Student: The target is the gammaproteobacterial phosphocarrier protein HPr: MESFDFNITNENGLHTRPGALLVKACKVFSSSVTVTKGERTVNAKSLMKLMGLGICKNDQILVVVEGDDEAEAIVYLHGFLAELKG

The starting antibody Fv is: VH: EVQLVESGGGLVQPGRSLRLSCTASGFRFQIYYMSWVRQAPGKGLEWVAEINHPVFNNHTEYAESVKGRFTISRDDSKSIVYLQMNSLRTEDTALYYCTRTSSYYDERDRGLYFYMDVWGKGTTVTVSS VL: DIQMTQSPSSVSASVGDRVTITCRASQSVGNYLNWYQQKPGKAPKLLIYATKSLQSGVPSRFSGSGSGTDFTLTISSLQPEDFASYFCQQSYVYPRTFGGGTKVEME

Co-folded model of the target and the binder:
């Protein structure tokens, strides 16, 4: 199990297109991926559930990855969130 | 295990076109940037082009010397990177390397670092009349 | 474009010598500076990324230092396999740019 905290920097947070891009990125990996905002945790491979968190710019999230490819996934997803725009 | 194998080089006349291919194996191709770097005979290294991964819509960047003439593309189903080279000039003569570009985010300084950690052996392009 | 200037362009050295290569950027590149080694007839190989982080498998006699515009690659005790050309490269902005290279050759 690997995890990191991240402060959202892109303008639209994880709404609409940035959220869809994160879901697409998570689906590359066989590991489970969850995103937590406050006390709510959702499956990051579900766009409906991810958008239900209402993640905006400057929100802090916790990303947790667990599975056979977790080491590769954690590095990629951390960099992915840092690259997000829009 | 991790390998990049370039092909498609050759001797061509100025103004002609050539397409280079780079076949990747041993790693998850779809999460990496891919690049082309060239080295003219007896000269240093020159970055040519870079392509992002499909999640970011395969965004591309080019050196000014090749903009409008060269096109980088990728086929993630085959793990292949291409360099389409049009309107070739004698100054394009070089050994062309395919590279894998890795990145990592350092939370201490909030830096996103890029580096070319895997290189192919290159394919030679000679442009002369 | 950010120009990368390496010095010296070549150095003659003996096994056991301490070798220092410098790289200067025309404007600040933060810590976004990589070093590559290229042996004759071979492809380049990554040595150092992010100014001072050693790539896996690179001997500890290699070290990188600097920030902003001025960077240094140091080989603390030159070995026979270290005779090669060395290139710095900034990854701060596009286009990515390399220094002109430094050839380390046997005296």
């Amino acid at each position: 199990m690997e995890s990191f905290d991240f402060n959202i920097t892109n303008e639209n947070g994880l709404h609409t297109r940035p959220g869809a891009l994160l879901v697409k990125a998570c689906k590359v990996f066989s590991s489970s991926v969850t995103v937590t905002k406050g006390e709510r945790t959702v499956n990051a491979k579900s766009l409906m559930k991810l958008m239900g968190l209402g993640i905006c710019k400057n929100d802090q999230i916790l990303v947790v990855v667990e599975g056979d490819d977790e080491a590769e996934a954690i590095v990629y997803l951390h960099g992915f969130l840092a690259e997000l725009k829009g | 295990e991790v390998q990049l194998v370039e092909s498609g080089g050759g001797l061509v006349q100025p103004g002609r076109s050539l397409r280079l291919s780079c076949t990747a194996s041993g790693f998850r191709f779809q999460i990496y940037y891919m690049s082309w770097v060239r080295q003219a005979p007896g000269k240093g290294l020159e970055w040519v082009a870079e392509i992002n991964h499909p999640v970011f819509n395969n965004h591309t960047e080019y050196a000014e010397s090749v903009k409008g003439r060269f096109t980088i593309s990728r086929d993630d189903s085959k793990s292949i990177v291409y360099l389409q080279m049009n309107s070739l000039r004698t100054e394009d003569t070089a050994l062309y390397y395919c590279t894998r570009t890795s990145s990592y985010y350092d939370e201490r300084d909030r830096g996103l670092y890029f580096y070319m950690d895997v290189w192919g052996k290159g394919t030679t392009v000679t442009v002369s009349s | 474009d950010i120009q990368m200037t390496q010095s010296p362009s070549s150095v003659s050295a003996s096994v056991g010598d301490r070798v220092t290569i410098t790289c200067r950027a025309s404007q600040s590149v933060g810590n976004y500076l990589n070093w590559y080694q290229q042996k004759p007839g071979k492809a380049p190989k990554l040595l150092i990324y992010a100014t001072k982080s050693l790539q896996s498998g690179v001997p500890s006699r290699f070290s990188g230092s600097g920030s902003g515009t001025d960077f240094t690659l140091t080989i603390s005790s030159l070995q026979p396999e270290d005779f090669a050309s060395y290139f710095c490269q900034q990854s701060y902005v596009y286009p990515r740019t390399f220094g002109g290279g430094t050839k380390v050759e046997m005296e």

How does it sit?

Tutor: All structures and binding outcomes here are computer predictions, not measurements. H: and L: mark the heavy and light chains, each numbered sequentially; target residues have no prefix.

The heavy chain makes the contacts, mostly on HPr's helices. In CDR-H1, H:R28 forms salt bridges with D69 and E72, H:I31 rests against F29, E72 and Y76, and H:Y33 hydrogen-bonds to E83. In CDR-H2, H:H53 hydrogen-bonds to Y76, while H:V55 and H:F56 cover a largely hydrophobic patch around F80. CDR-H3 meets F6, H78, A82 and E83.

Student: Any binding penalty from H:E107S?

Tutor: None is predicted, and no bonus either. The CDR-H3 glutamate lies against H78, which the shorter serine hardly reaches, so that contact seems dispensable. The parent, our best design so far, stays unchanged.

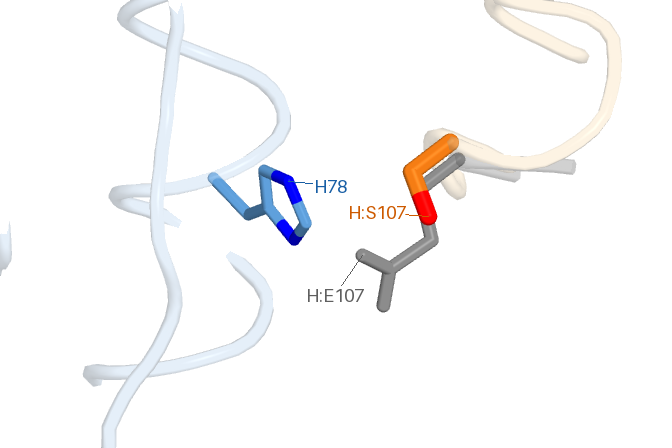
H:E107S beside H78, with the old side chain gray, the new one orange and target residues blue. Throughout, dashed lines are the polar contacts of just the one model drawn; only those that persist from model to model count as bonds in the text.

Student: Is H:R28Y/H:F56Y harmful or helpful to the complex?

Tutor: Harmful, in the prediction. H:Y28 hydrogen-bonds to D69 but lacks arginine's salt bridges and its bond to the V28 backbone. H:Y56 keeps phenylalanine's contacts and adds hydrogen bonds to the F80 and L84 backbones. The lost charge pairing may outweigh those gains, though neither mutation is isolated.

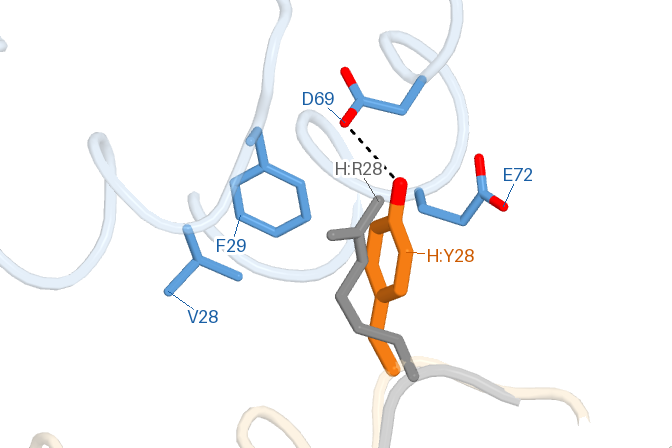
H:R28Y with V28, F29, D69 and E72.

Student: Does H:F114W help or hurt?

Tutor: Neither, as modelled. The larger CDR-H3 ring settles against E83, which phenylalanine only grazes, and H:F56 gains contact with L21. The added contact brings no clear benefit, so the parent stays.

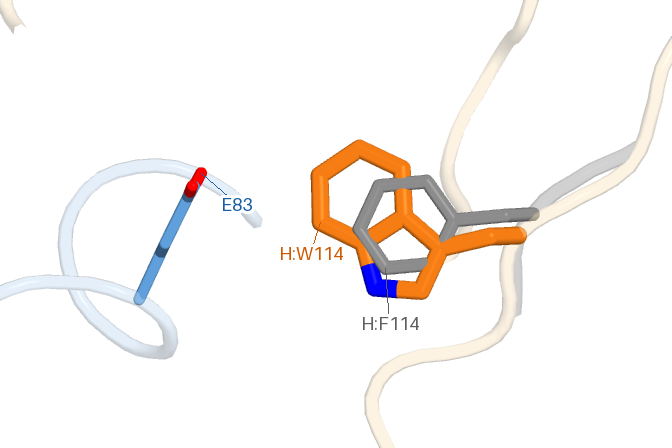
H:F114W beside E83.

Student: Does H:Y32K leave affinity intact?

Tutor: Yes, predicted affinity is intact. The CDR-H1 tyrosine only brushes E72, and lysine finds no lasting partner despite that nearby acid. Elsewhere, H:I31 reaches V28 and the H:P54 backbone hydrogen-bonds to K24. The mutation is not kept.

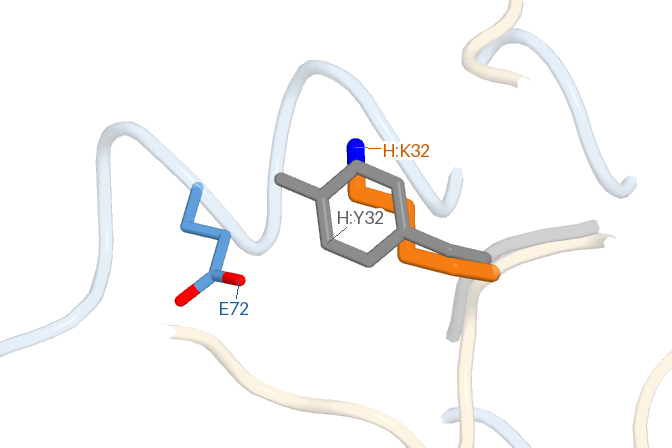
H:Y32K near E72.

Student: Any binding penalty from H:V55I/H:F56M?

Tutor: None; it's a predicted bonus, and this variant becomes the parent. H:I55 keeps valine's contacts with K24, A25 and F80 but loses L21. H:M56 touches F80, E83 and L84, as phenylalanine does. Those contacts don't explain the gain. Flexible methionine beside a larger aliphatic residue may fit more snugly, but the credit belongs to the pair.

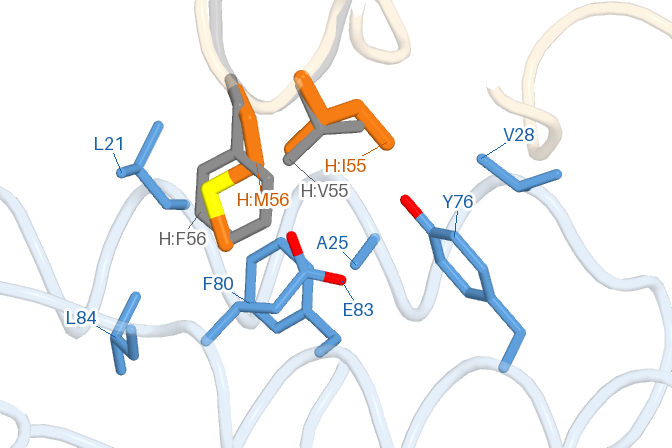
H:V55I/H:F56M with L21, A25, F80, E83 and L84.

Student: Is H:M56W/H:Y115W harmful or helpful?

Tutor: Very harmful to predicted binding. H:W56 touches the same residues as methionine, while CDR-H3 position H:115 has no stable target contact before or after. H:E107 loses H78. Tryptophan may be too bulky at H:56, or the other mutation may disturb its loop.

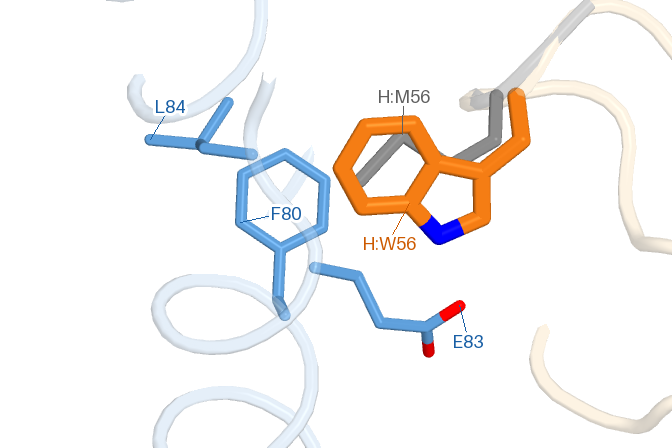
H:M56W with F80, E83 and L84.

Student: Does H:R28M/H:I55V help or hurt?

Tutor: It hurts, by the prediction. H:M28 still lies against F29 and E72, but the salt bridges and the bond to V28's backbone vanish. Restoring valine at H:55 preserves that position's contacts. Losing the positive charge is the likelier cause, although the smaller valine could contribute.

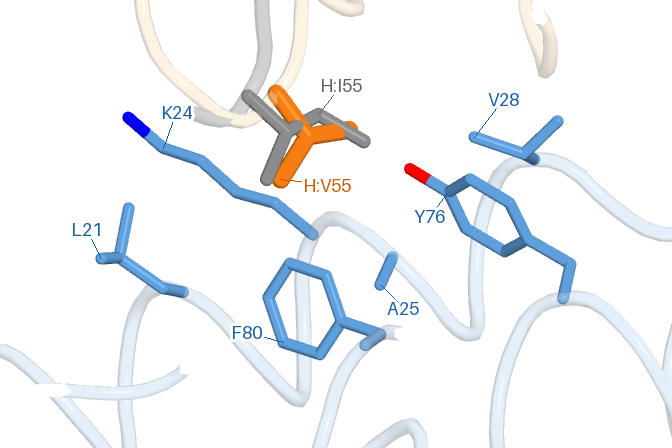
H:I55V with L21, K24, A25 and F80.

Student: Does H:Q30Y/H:N57W leave affinity intact?

Tutor: No, computed affinity drops. In CDR-H1, tyrosine touches V28 as glutamine does. In CDR-H2, asparagine skims R17, whereas tryptophan leans on R17 and L21. H:E107 loses H78, but that contact seemed dispensable earlier, so the cause is unclear.

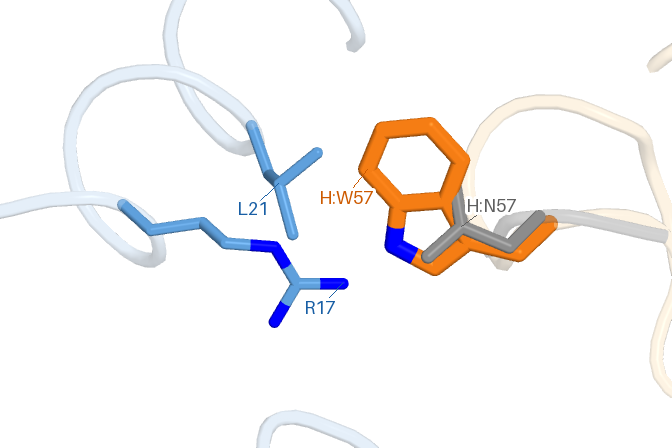
H:N57W beside R17 and L21.

Student: Any binding penalty from H:I31F?

Tutor: Yes, a large predicted penalty. Phenylalanine keeps F29, E72 and Y76 and adds V28, but its neighbors suffer: H:R28 loses F29, H:Q30 loses V28, and H:H53 loses its hydrogen bond to Y76. The ring probably needs more room than this site offers.

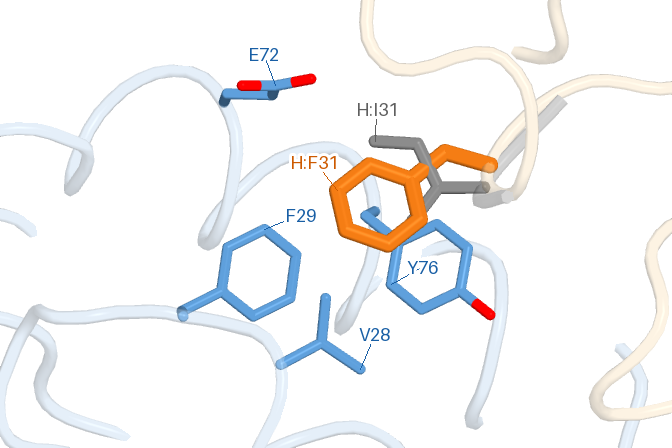
H:I31F among V28, F29, E72 and Y76.

Student: Is H:P54E harmful or helpful to the complex?

Tutor: Neither; it's modelled as roughly neutral, and the parent stays. Neither residue holds a lasting target contact from this CDR-H2 position. The bond from H:H53 to Y76 disappears here too, suggesting that its loss alone doesn't explain the previous penalty.

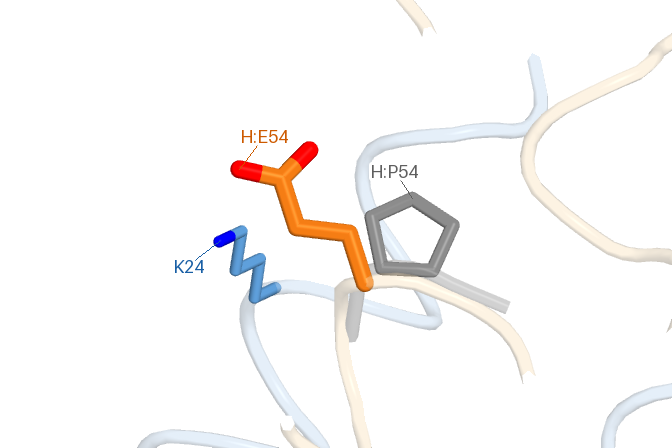
H:P54E near K24.

Student: Does H:R28F/H:I55V help or hurt?

Tutor: It hurts predicted binding badly. H:F28 touches F29, D69 and E72 without arginine's polar bonds, while H:V55 keeps isoleucine's partners. H:I31 loses E72, and H:H53 gains a hydrogen bond to E83. This variant differs from H:R28M/H:I55V only at H:28, so a rigid nonpolar ring apparently suits the acidic patch even less than methionine.

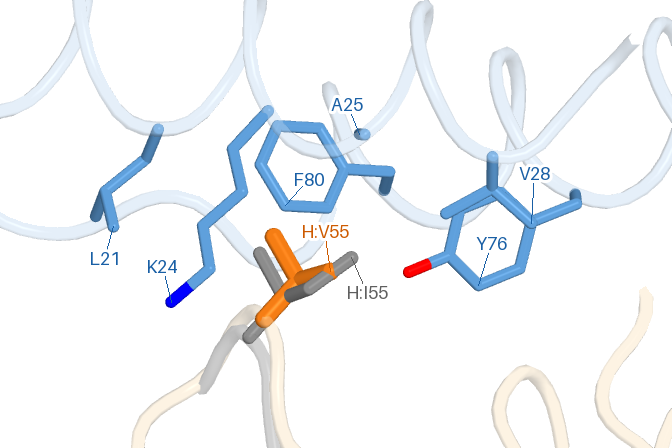
H:I55V with L21, K24, A25 and F80.

Student: Does H:Y33K leave affinity intact?

Tutor: Predicted affinity actually increases, and this variant becomes the parent. Tyrosine lies against E83 and hydrogen-bonds to it; lysine makes a salt bridge instead. H:N52 also gains a hydrogen bond to E83, H:I55 reaches L21, and H:L112 meets G79. Pairing the charges plausibly helps the surrounding loops settle.

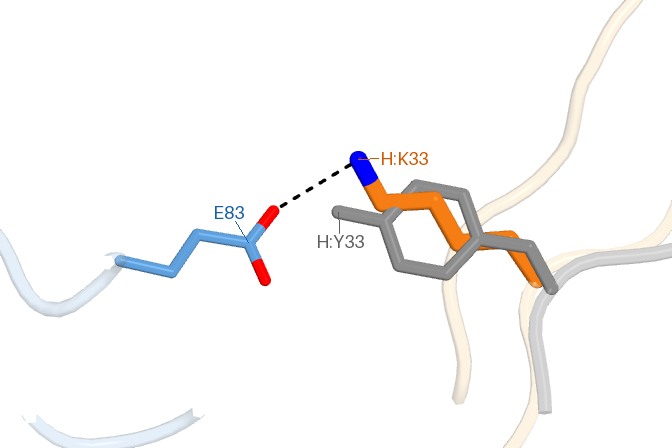
H:Y33K beside E83.

Student: Any binding penalty from H:M56W alone?

Tutor: Yes, a predicted penalty. Tryptophan adds L84 to the F80 and E83 contacts methionine makes in this parent, but the new contacts of H:N52, H:I55 and H:L112 all go. Its bulk seems to prevent close seating.

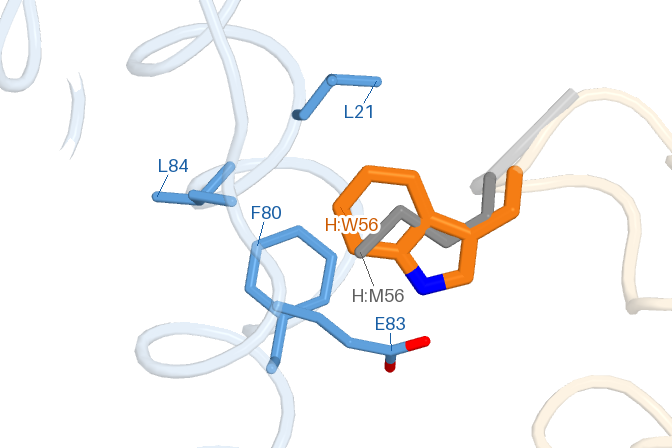
H:M56W with L21, F80, E83 and L84.

Student: Is H:P54E/H:M56W harmful or helpful?

Tutor: Harmful, as computed. H:E54 now forms a salt bridge with K24, where proline has no stable contact. Yet H:W56 again adds L84, and the same neighboring contacts disappear. The bridge apparently cannot offset the tryptophan.

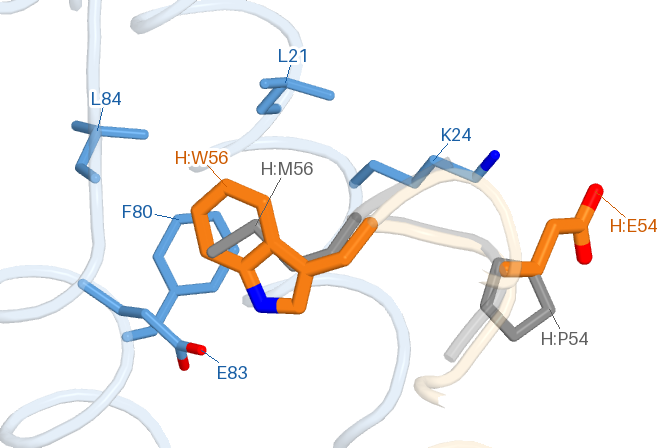
H:P54E/H:M56W with L21, K24, F80, E83 and L84.

Student: Does H:I31W/H:H53N help or hurt?

Tutor: It's predicted to hurt greatly. In the parent, H:I31 nestles among V28, F29, E72 and Y76, and H:H53 bonds to Y76. The variant cannot be placed reliably on HPr, so its contacts are unknown. Crowding at H:31 would fit the phenylalanine result, but H:H53N may also matter.

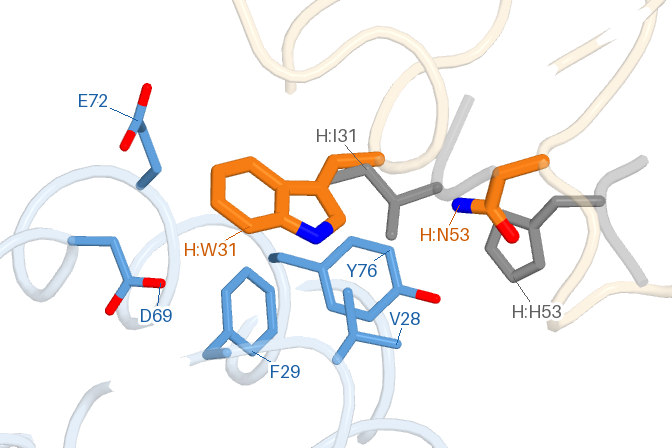
H:I31W/H:H53N with V28, F29, D69, E72 and Y76.

Student: Which design comes out best overall?

Tutor: The one carrying H:Y33K/H:V55I/H:F56M, with a confidently modelled interface and far better predicted binding than the start: VH: EVQLVESGGGLVQPGRSLRLSCTASGFRFQIYKMSWVRQAPGKGLEWVAEINHPIMNNHTEYAESVKGRFTISRDDSKSIVYLQMNSLRTEDTALYYCTRTSSYYDERDRGLYFYMDVWGKGTTVTVSS VL: DIQMTQSPSSVSASVGDRVTITCRASQSVGNYLNWYQQKPGKAPKLLIYATKSLQSGVPSRFSGSGSGTDFTLTISSLQPEDFASYFCQQSYVYPRTFGGGTKVEME

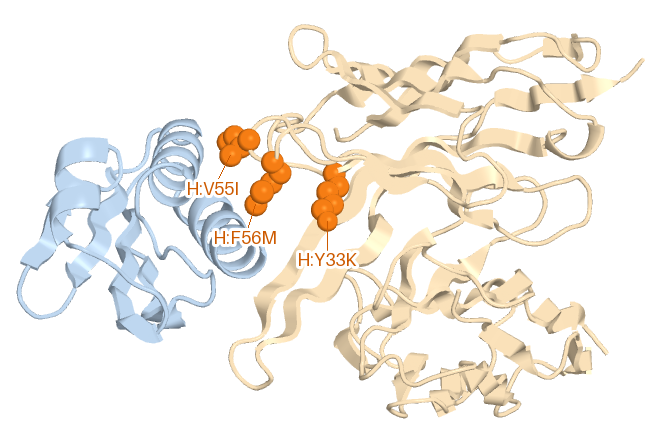
The final complex, with HPr pale blue, the binder pale orange and the H:Y33K/H:V55I/H:F56M side chains as orange spheres.

Student: What does this target want from a binder?

Tutor: The predictions favor positive charges facing its acids: arginine at H:28 for D69 and E72, and lysine at H:33 for E83. The evidence for lysine is cleaner, since arginine is only replaced alongside other mutations.

On the hydrophobic surface, they favor moderately sized, nonaromatic side chains: isoleucine at H:31 against F29 and Y76, and isoleucine at H:55 together with methionine at H:56 around F80.

They disfavor large rings at H:31, tryptophan at H:56 and, apparently, uncharged residues at H:28. An extra contact alone promises little, especially when the side chain making it costs its neighbors theirs.